A binder for this site on the response regulator receiver protein from Herpetosiphon had to satisfy two kinds of chemistry at once. Exposed leucine, methionine and phenylalanine side chains offered a greasy surface to cover, but around them lay serines, an asparagine, a histidine and several charged residues. Burying a polar group strips away its water, a cost usually repaid only if a suitable partner takes the water's place.

Target sequence: MSTIVAYVPDLMFGVRVRDVLQQLGYQALVADSLAAAQQALAPDLALLIVDLRGETTATSALVKAAKALDPNLPVLAFGSHVDVERQKAAREAGCDKVVANSKFSSDLPGLIATLVRQPSAS

Starting minibinder, 81 residues: SEQEKEIERIKKQIRESVKKLKEKGLDPKFLKQVEKLQKEILYYLSKSKEEQKEMGVDLKDVIKFAKYFLSFIRKLLKMLN

This is the structural model for those sequences.
């Protein structure tokens, strides 16, 4: 079973993420704090999801920590389309895809299908 | 058009539902998050298709997002009643 970690402190989006990941059959670790999200980081995660609503320095640090631990971990970030500096910072920190809240809400299953990686077979 | 009428109906429903929610005395930090999402949704819904395309967002996604937001707020109101 593949594990997805999500840092989503927003209640509405947290419910959305949990529901979609359960429907798709992933083990979901949905954290509402940065500390919990950082503790959940591990190699071989299928995807990291990051809500950009939090402090920009903190969300960038989470993405950088995840990429330092596993450079191939796909990272999906989402946030307000009007917060162009947050979206730019997320891409610079290493996010593989950054989408507006509307796209995330509307098409989360499609985004996951495009981005998730399979565990390496050995 | 019928889509424009639907958009105006959604905008009105969002304003009314959030106003009711604000009257419930919920945590100010939570209400601030709700108001921020409300402003984003209403702002985008007020734009033309050409303006939305320039902003890199899709009207279909915004309508779905707006409907999900409205449903979420209404569920909270029902739970608080």
């Amino acid at each position: 079973m593949s594990t997805i970690v999500a840092y989503v402190p927003d209640l509405m989006f947290g419910v959305r993420v949990r529901d979609v990941l359960q429907q798709l059959g992933y083990q979901a670790l949905v954290a509402d704090s940065l500390a919990a999200a950082q503790q959940a980081l591990a190699p071989d995660l299928a995807l990291l999801i990051v809500d950009l609503r939090g402090e920009t320095t903190a969300t960038s640090a989470l993405v950088k920590a995840a990429k330092a631990l596993d450079p191939n971990l796909p990272v999906l970030a989402f946030g307000s389309h009007v917060d162009v500096e947050r979206q730019k910072a997320a891409r610079e920190a290493g996010c593989d895809k950054v989408v507006a809240n509307s796209k995330f809400s509307s098409d989360l299953p499609g985004l996951i299908a495009t981005l998730v990686r399979q565990p390496s077979a050995s | 058009s019928e889509q424009e009428k639907e958009i105006e109906r959604i905008k009105k429903q969002i304003r009314e539902s959030v106003k009711k929610l604000k009257e419930k005395g919920l945590d100010p930090k939570f209400l601030k998050q709700v108001e921020k999402l409300q402003k984003e949704i209403l702002y985008y819904l007020s734009k033309s298709k050409e303006e939305q395309k320039e902003m890199g967002v899709d009207l279909k996604d915004v309508i779905k997002f707006a409907k999900y937001f409205l449903s979420f707020i209404r569920k909270l109101l029902k739970m608080l009643n």

Every structure and outcome here came from computational prediction, and none was measured. All substitutions were in the binder, and each variant was compared with the best design up to that point, called the working design.

## Variant 1: positions 40, 43 and 61

The first variant combined Glu40 to Arg, Tyr43 to Glu and Asp61 to Thr. On helix 2, Glu40 had rested against target Ser80 and hydrogen-bonded to Asn101, while Tyr43 had no lasting contact. On helix 4, Asp61 had met target Ser102, Lys103 and Ser106, hydrogen-bonding to the last.

Owing to these substitutions, the predicted complex weakened greatly. No reliable binding arrangement emerged. Removing two hydrogen-bonding carboxylates was a plausible cause, though the three changes could not be separated.

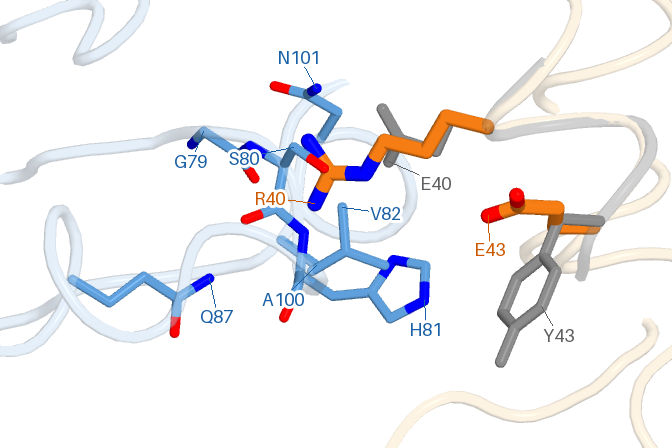
Glu40 to Arg and Tyr43 to Glu, overlaid on the earlier pose near target Ser80, His81 and Asn101, with old side chains gray, new ones orange and target residues blue. The close-ups each come from a single predicted structure, whose polar contacts are dashed; the text follows the consensus of the predictions, so the two can differ.

## Variant 2: position 40

Glu40 to Asp kept the negative charge beside target Ser80 and Asn101 but shortened the side chain by one carbon.

In predicted binding, the working design held a large advantage over this variant, which could not be placed with confidence. In this setting, the interface apparently depended on glutamate's reach as well as any benefit from its charge.

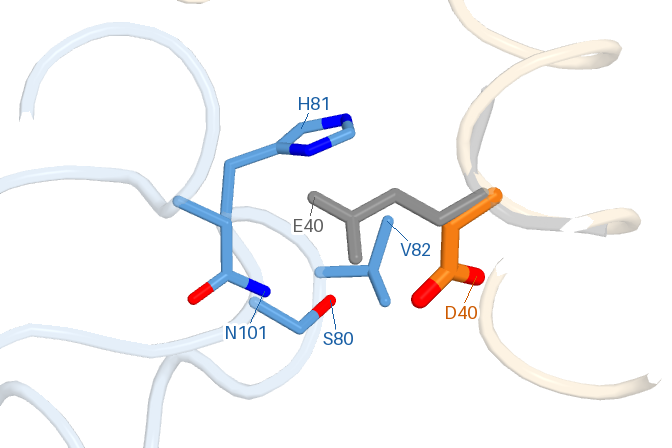
Glu40 to Asp, overlaid on the earlier pose beside target Ser80 and Asn101.

## Variant 3: positions 43 and 68

Tyr43 to Ala trimmed a residue with no stable target partner, while Tyr68 to Trp enlarged a helix 4 ring that had lain against target Met12 and Arg16.

Predicted affinity fell far below that of the working design. The binder's position became uncertain. Tryptophan may have fitted poorly, or Tyr43 may have mattered indirectly.

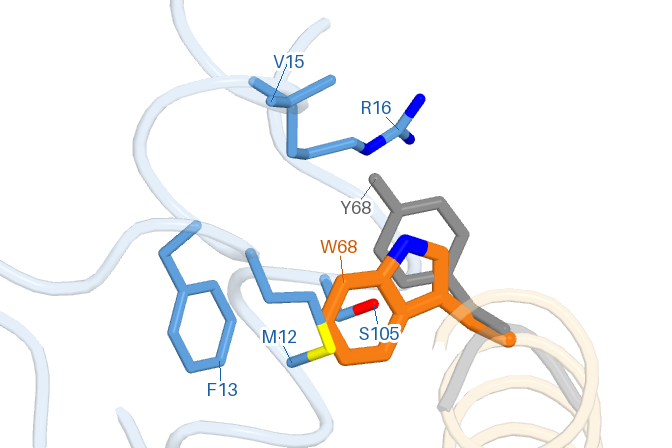
Tyr68 to Trp, overlaid on the earlier pose near target Met12 and Arg16.

## Variant 4: positions 40, 57 and 72

Glu40 to His came with Val57 to Met and Phe72 to Val. Glu40 had bonded to target Asn101, the loop residue Val57 had touched target His81, and Phe72 on helix 4 had covered target Leu11 and Met12.

Put simply, the trio was predicted to make the binder stick far less tightly. Without a trustworthy pose, the cause stayed open, although a polar contact and hydrophobic cover were both at risk.

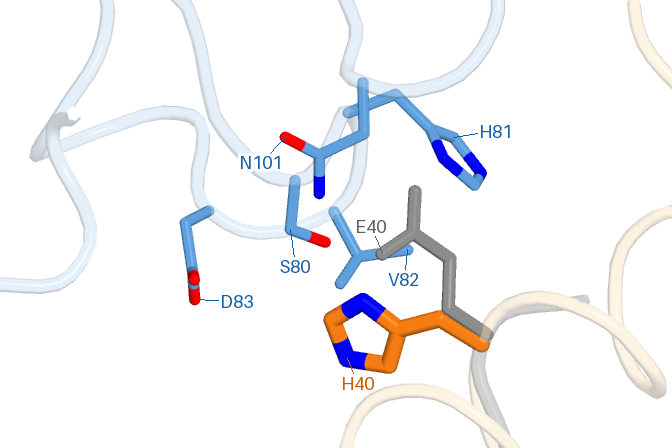
Glu40 to His, overlaid on the earlier pose near target Ser80, Asp83 and Asn101.

## Variant 5: positions 40 and 69

Glu40 to Lys reversed the charge facing target Ser80 and Asn101. Phe69 to Met replaced a helix 4 ring that had leaned on target Met12.

With this pair, the modelled complex seemed much more loosely bound and had no dependable geometry. Lysine cannot accept hydrogen bonds as glutamate does, but losing the ring might also have contributed.

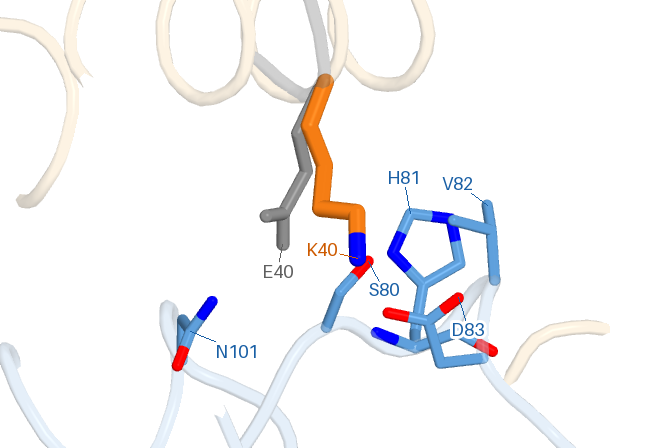
Glu40 to Lys, overlaid on the earlier pose near target Ser80, Asp83 and Asn101.

## Variant 6: position 30

Phe30 to Ile changed a helix 2 residue that had made no consistent contact with the target.

Owing to this one substitution, the predicted complex strengthened greatly, and the variant became the working design. Ile30 settled against target Leu11. Nearby, binder Gln33 gained contact with target Asp10 and hydrogen bonds to the backbone of Pro9 and Leu11. The smaller, branched side chain probably let this stretch of helix seat more closely.

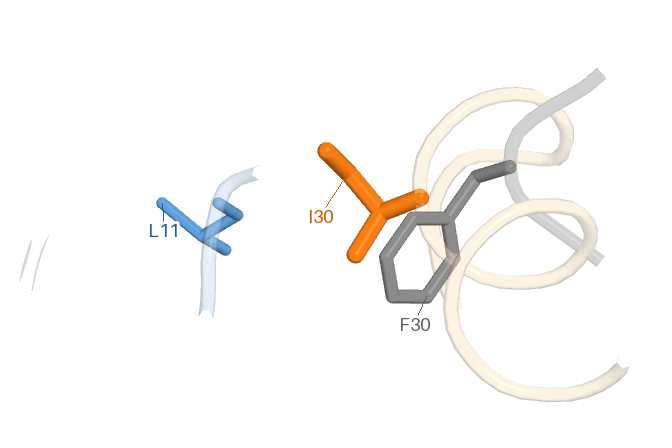
Phe30 to Ile beside target Leu11.

## Variant 7: positions 33 and 61

Gln33 to Glu altered the amide bonded to the target backbone, and Asp61 to Ser shortened the residue touching target Ser102, Lys103 and Ser106.

Set against the working design, this pair lost by a wide margin in predicted binding. No convincing pose remained. Glutamate cannot donate a hydrogen bond to a backbone carbonyl and might have repelled target Asp10, though Ser61 could have shared the blame.

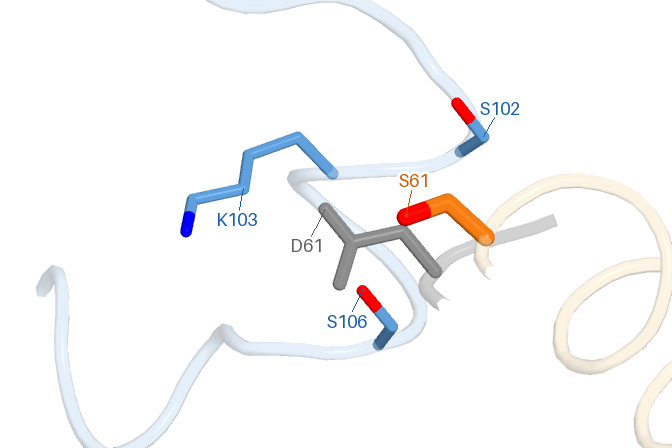
Asp61 to Ser with target Ser102, Lys103 and Ser106.

## Variant 8: positions 17 and 37

Ser17 to Thr changed a helix 1 residue without a regular target contact. Leu37 to His changed a helix 2 residue nestled against target Met12 and Phe13.

Predicted affinity increased over the working design, and both substitutions were carried forward. His37 kept leucine's partners and added a hydrogen bond to target Asp10, while Thr17 remained unengaged. Binder Lys36 also ended up near the similarly charged target Arg53. A flat, polar ring plausibly suited this border between greasy and charged surface, although histidine was not tested alone.

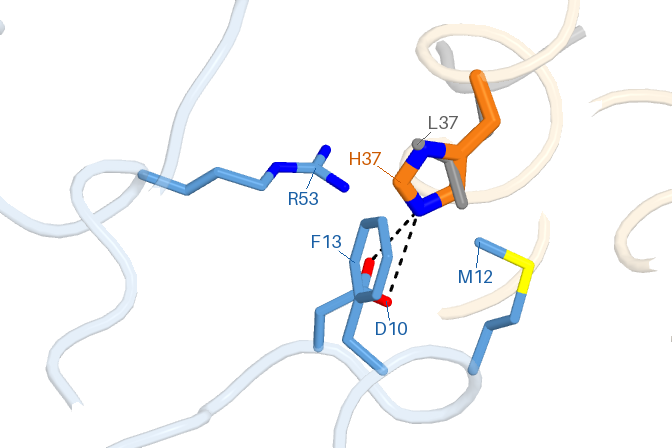
Leu37 to His among target Asp10, Met12, Phe13 and Arg53.

## Variant 9: positions 40, 43 and 68

This variant joined Glu40 to Gln, Tyr43 to Trp and Tyr68 to Gln. Glu40 had bonded to target Asn101, Tyr43 had no fixed partner, and Tyr68 had covered target Met12 and Arg16.

In short, the binder was expected to stick much less tightly. Its placement was unresolved, so the lost charge, the added bulk and the lost ring all remained suspects.

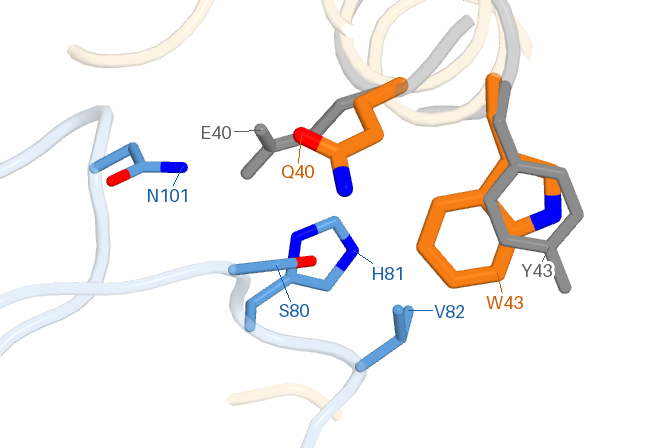
Glu40 to Gln and Tyr43 to Trp, overlaid on the earlier pose near target Ser80, Val82 and Asn101.

## Variant 10: positions 65 and 72

Phe65 to Ile and Phe72 to Asp replaced two helix 4 rings. Phe65 had spanned target Met12, Phe13, Asn101, Ser102 and Ser105, and Phe72 had covered target Leu11 and Met12.

With both changes, the computed complex seemed far more loosely bound, and no clear pose emerged. A carboxylate facing hydrophobic side chains was probably costly, and isoleucine may have filled the space at 65 poorly.

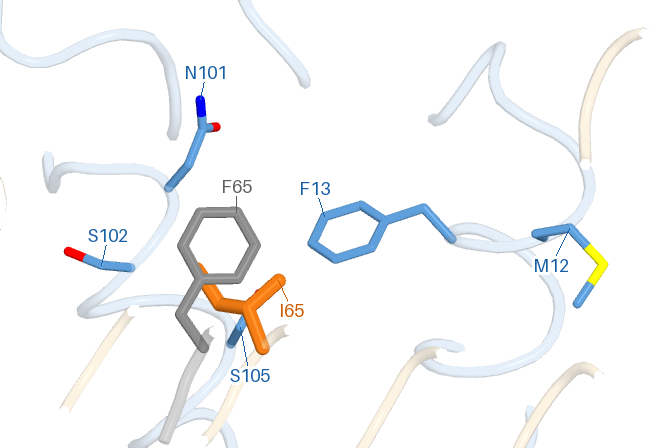
Phe65 to Ile with target Met12, Phe13, Asn101, Ser102 and Ser105.

## Variant 11: position 36

Lys36 to Gly removed the helix 2 positive charge that had sat near target Arg53.

After this substitution, the predicted complex held together about as before, so the working design kept Lys36. Gly36 made no persistent contact. Perhaps the repulsion was mild, or glycine's low preference for helices offset the relief.

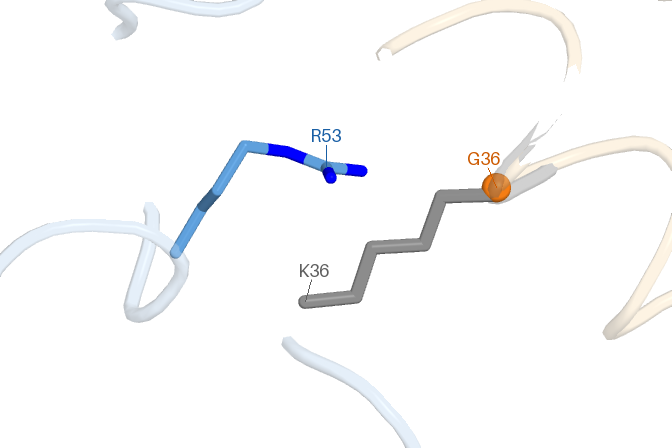
Lys36 to Gly near target Arg53.

## Variant 12: position 68

Tyr68 to Asp put a short acid where the ring had met target Met12 and Arg16.

The comparison of predicted binding favored the working design. Asp68 hydrogen-bonded to target Ser105 but gave up both earlier contacts, and binder Lys64 now lay near the positive target Arg16. The new bond apparently did not repay the lost packing.

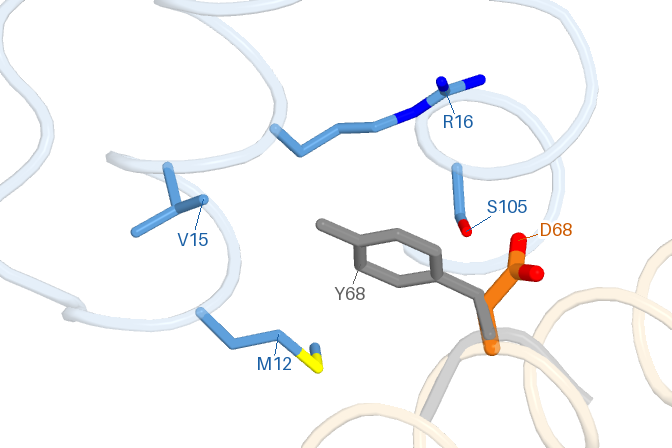
Tyr68 to Asp with target Met12, Arg16 and Ser105.

## Variant 13: positions 40, 65 and 68

Glu40 to Asp, Phe65 to Leu and Tyr68 to Glu came together. The old residues had engaged, respectively, target Asn101, the surface around Phe13 and Ser102, and Met12 with Arg16.

Predicted affinity was roughly maintained, and the working design stayed unchanged. Asp40 bonded to target Ser80 and touched Val82, though near the negative Asp83. Leu65 retained target Phe13, Asn101 and Ser102. Glu68 bonded to target Ser105 and formed a salt bridge with Arg16, which the shorter Asp68 had not done.

Elsewhere, binder Lys36 paired with target Asp83, binder Tyr43 met target Val82, and binder Gln33 met target Arg53, while binder Asp61 lost target Lys103. These rearrangements, or the substitutions already adopted, may explain why Asp40 was tolerated here but not in variant 2.

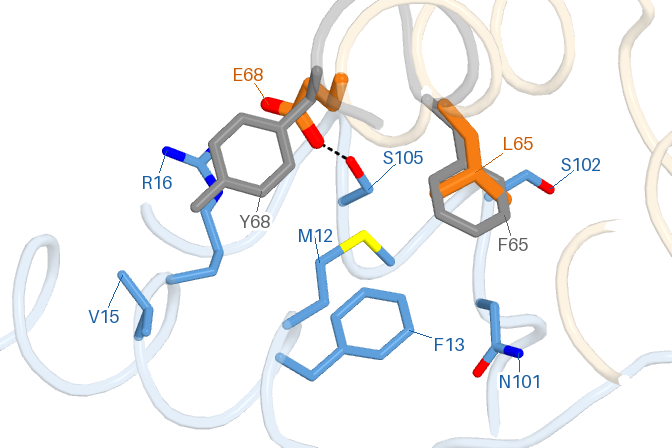
Phe65 to Leu and Tyr68 to Glu with target Phe13, Arg16, Asn101 and Ser105.

## Variant 14: positions 37, 61 and 68

His37 to Asn, Asp61 to Gly and Tyr68 to Leu made three residues smaller. His37 had touched target Asp10, Met12 and Phe13, Asp61 had bonded to target Ser106, and Tyr68 had met target Met12 and Arg16.

Put simply, the modelled binder stuck far less tightly. Asn37 bonded to target Asp10 and Arg53 but left the hydrophobic pair, Gly61 only grazed target Ser102 and Ser106, and Leu68 rested on target Ser105. Lost packing probably outweighed the added hydrogen bond.

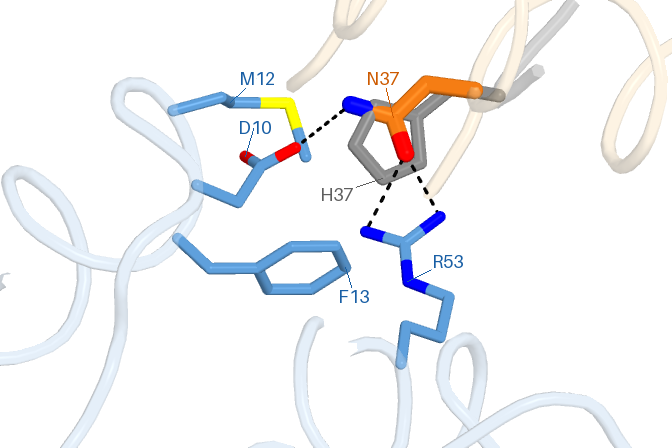
His37 to Asn with target Asp10, Met12, Phe13 and Arg53.

## Variant 15: positions 36, 37 and 65

Lys36 to Asn accompanied His37 to Tyr and Phe65 to Gln. Lys36 had been near target Arg53, while His37 and Phe65 had both helped cover target Met12 and Phe13.

With these substitutions, the predicted complex looked much looser. Asn36 found no partner, Tyr37 kept histidine's contacts and added a bond to target Arg53, and Gln65 touched only target Ser102 and Ser105. Binder Phe72 gained target Val15, but binder Gln33 lost target Pro9 and Asp10. Reduced hydrophobic cover at 65 and the disturbance of Gln33 were both plausible causes.

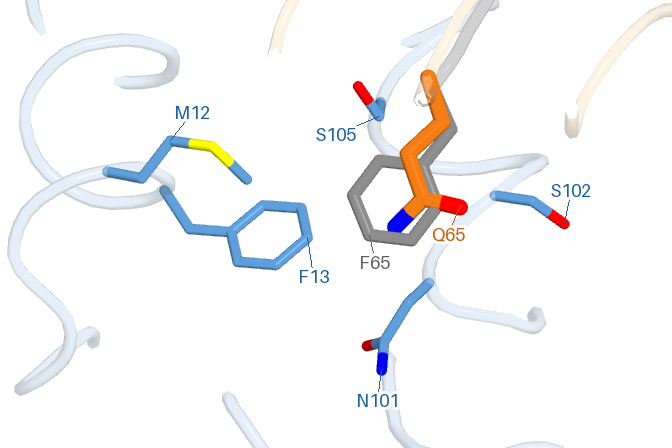
Phe65 to Gln with target Met12, Phe13, Ser102 and Ser105.

## Variant 16: positions 36, 44 and 62

Lys36 to Gly returned alongside Tyr44 to Asp and Val62 to Asn. Lys36 had neighbored target Arg53, Tyr44 on helix 2 had no sustained contact, and Val62 on helix 4 had just brushed target Ser102.

Owing to this combination, the predicted complex strengthened, and all three substitutions entered the working design. Asp44 lay against target His81 and hydrogen-bonded to it, Asn62 bonded to target Ser102, and Gly36 had no partner. Since Gly36 alone had changed little, the new polar pairings were the likelier source of the gain, though neither was isolated.

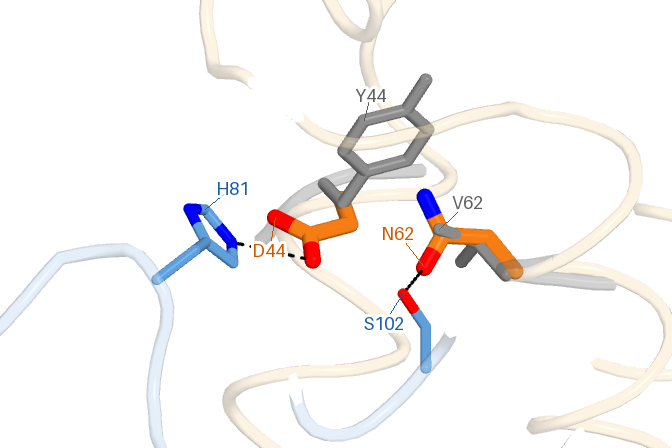
Tyr44 to Asp and Val62 to Asn with target His81 and Ser102.

## Variant 17: position 76

Leu76 to Phe enlarged a helix 4 residue that had only skimmed target Leu11.

Against the working design, predicted binding was effectively a tie, and Leu76 stayed. Phe76 pressed against target Leu11, and binder Phe72 reached target Val15. The contacts did not explain why this extra packing brought no clear benefit.

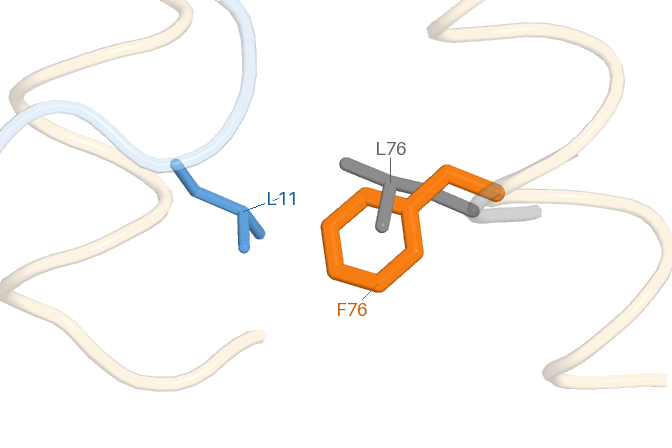
Leu76 to Phe beside target Leu11.

## What the target wanted

The best design overall was variant 16, which ranked far above the start and had a confidently predicted interface. It carried Ser17 to Thr, Phe30 to Ile, Lys36 to Gly, Leu37 to His, Tyr44 to Asp and Val62 to Asn.

Final sequence: SEQEKEIERIKKQIRETVKKLKEKGLDPKILKQVEGHQKEILYDLSKSKEEQKEMGVDLKDNIKFAKYFLSFIRKLLKMLN

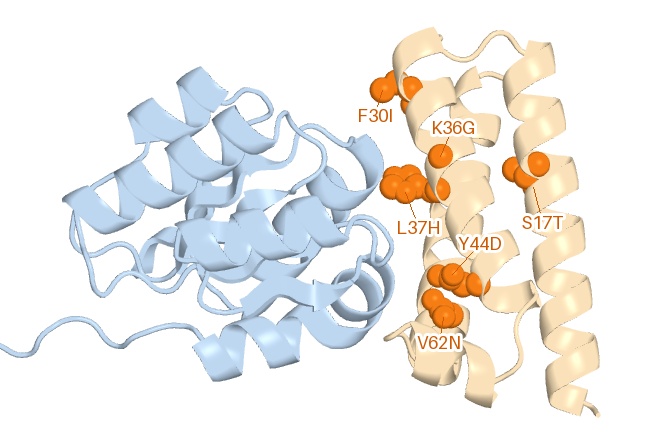
The whole final complex, with the target pale blue, the binder pale orange and side chains that differ from the start shown as orange spheres.

The predictions favored hydrophobic cover over target Leu11, Met12 and Phe13, supplied by binder Ile30, Phe65, Tyr68, Phe69 and Phe72. Fit seemed to matter more than size: isoleucine far outperformed phenylalanine at 30, while extra bulk at 76 made little difference.

Around that patch, they favored polar side chains with specific partners. On the binder, these were an amide at 33 for the target backbone, a hydrogen-bonding ring at 37 for target Asp10, an amide at 62 for target Ser102, and acids at 40, 44 and 61 for target Asn101, His81 and Ser106, respectively.

They disfavored variants that removed the acid at 40 or 61 or put polar residues at 65 or 72, although those changes always came with others. Shortening Glu40 or replacing the Tyr68 ring was tolerated only in a combination that formed new contacts, including salt bridges. The safest course by these predictions was to add hydrogen bonds while keeping the existing packing intact.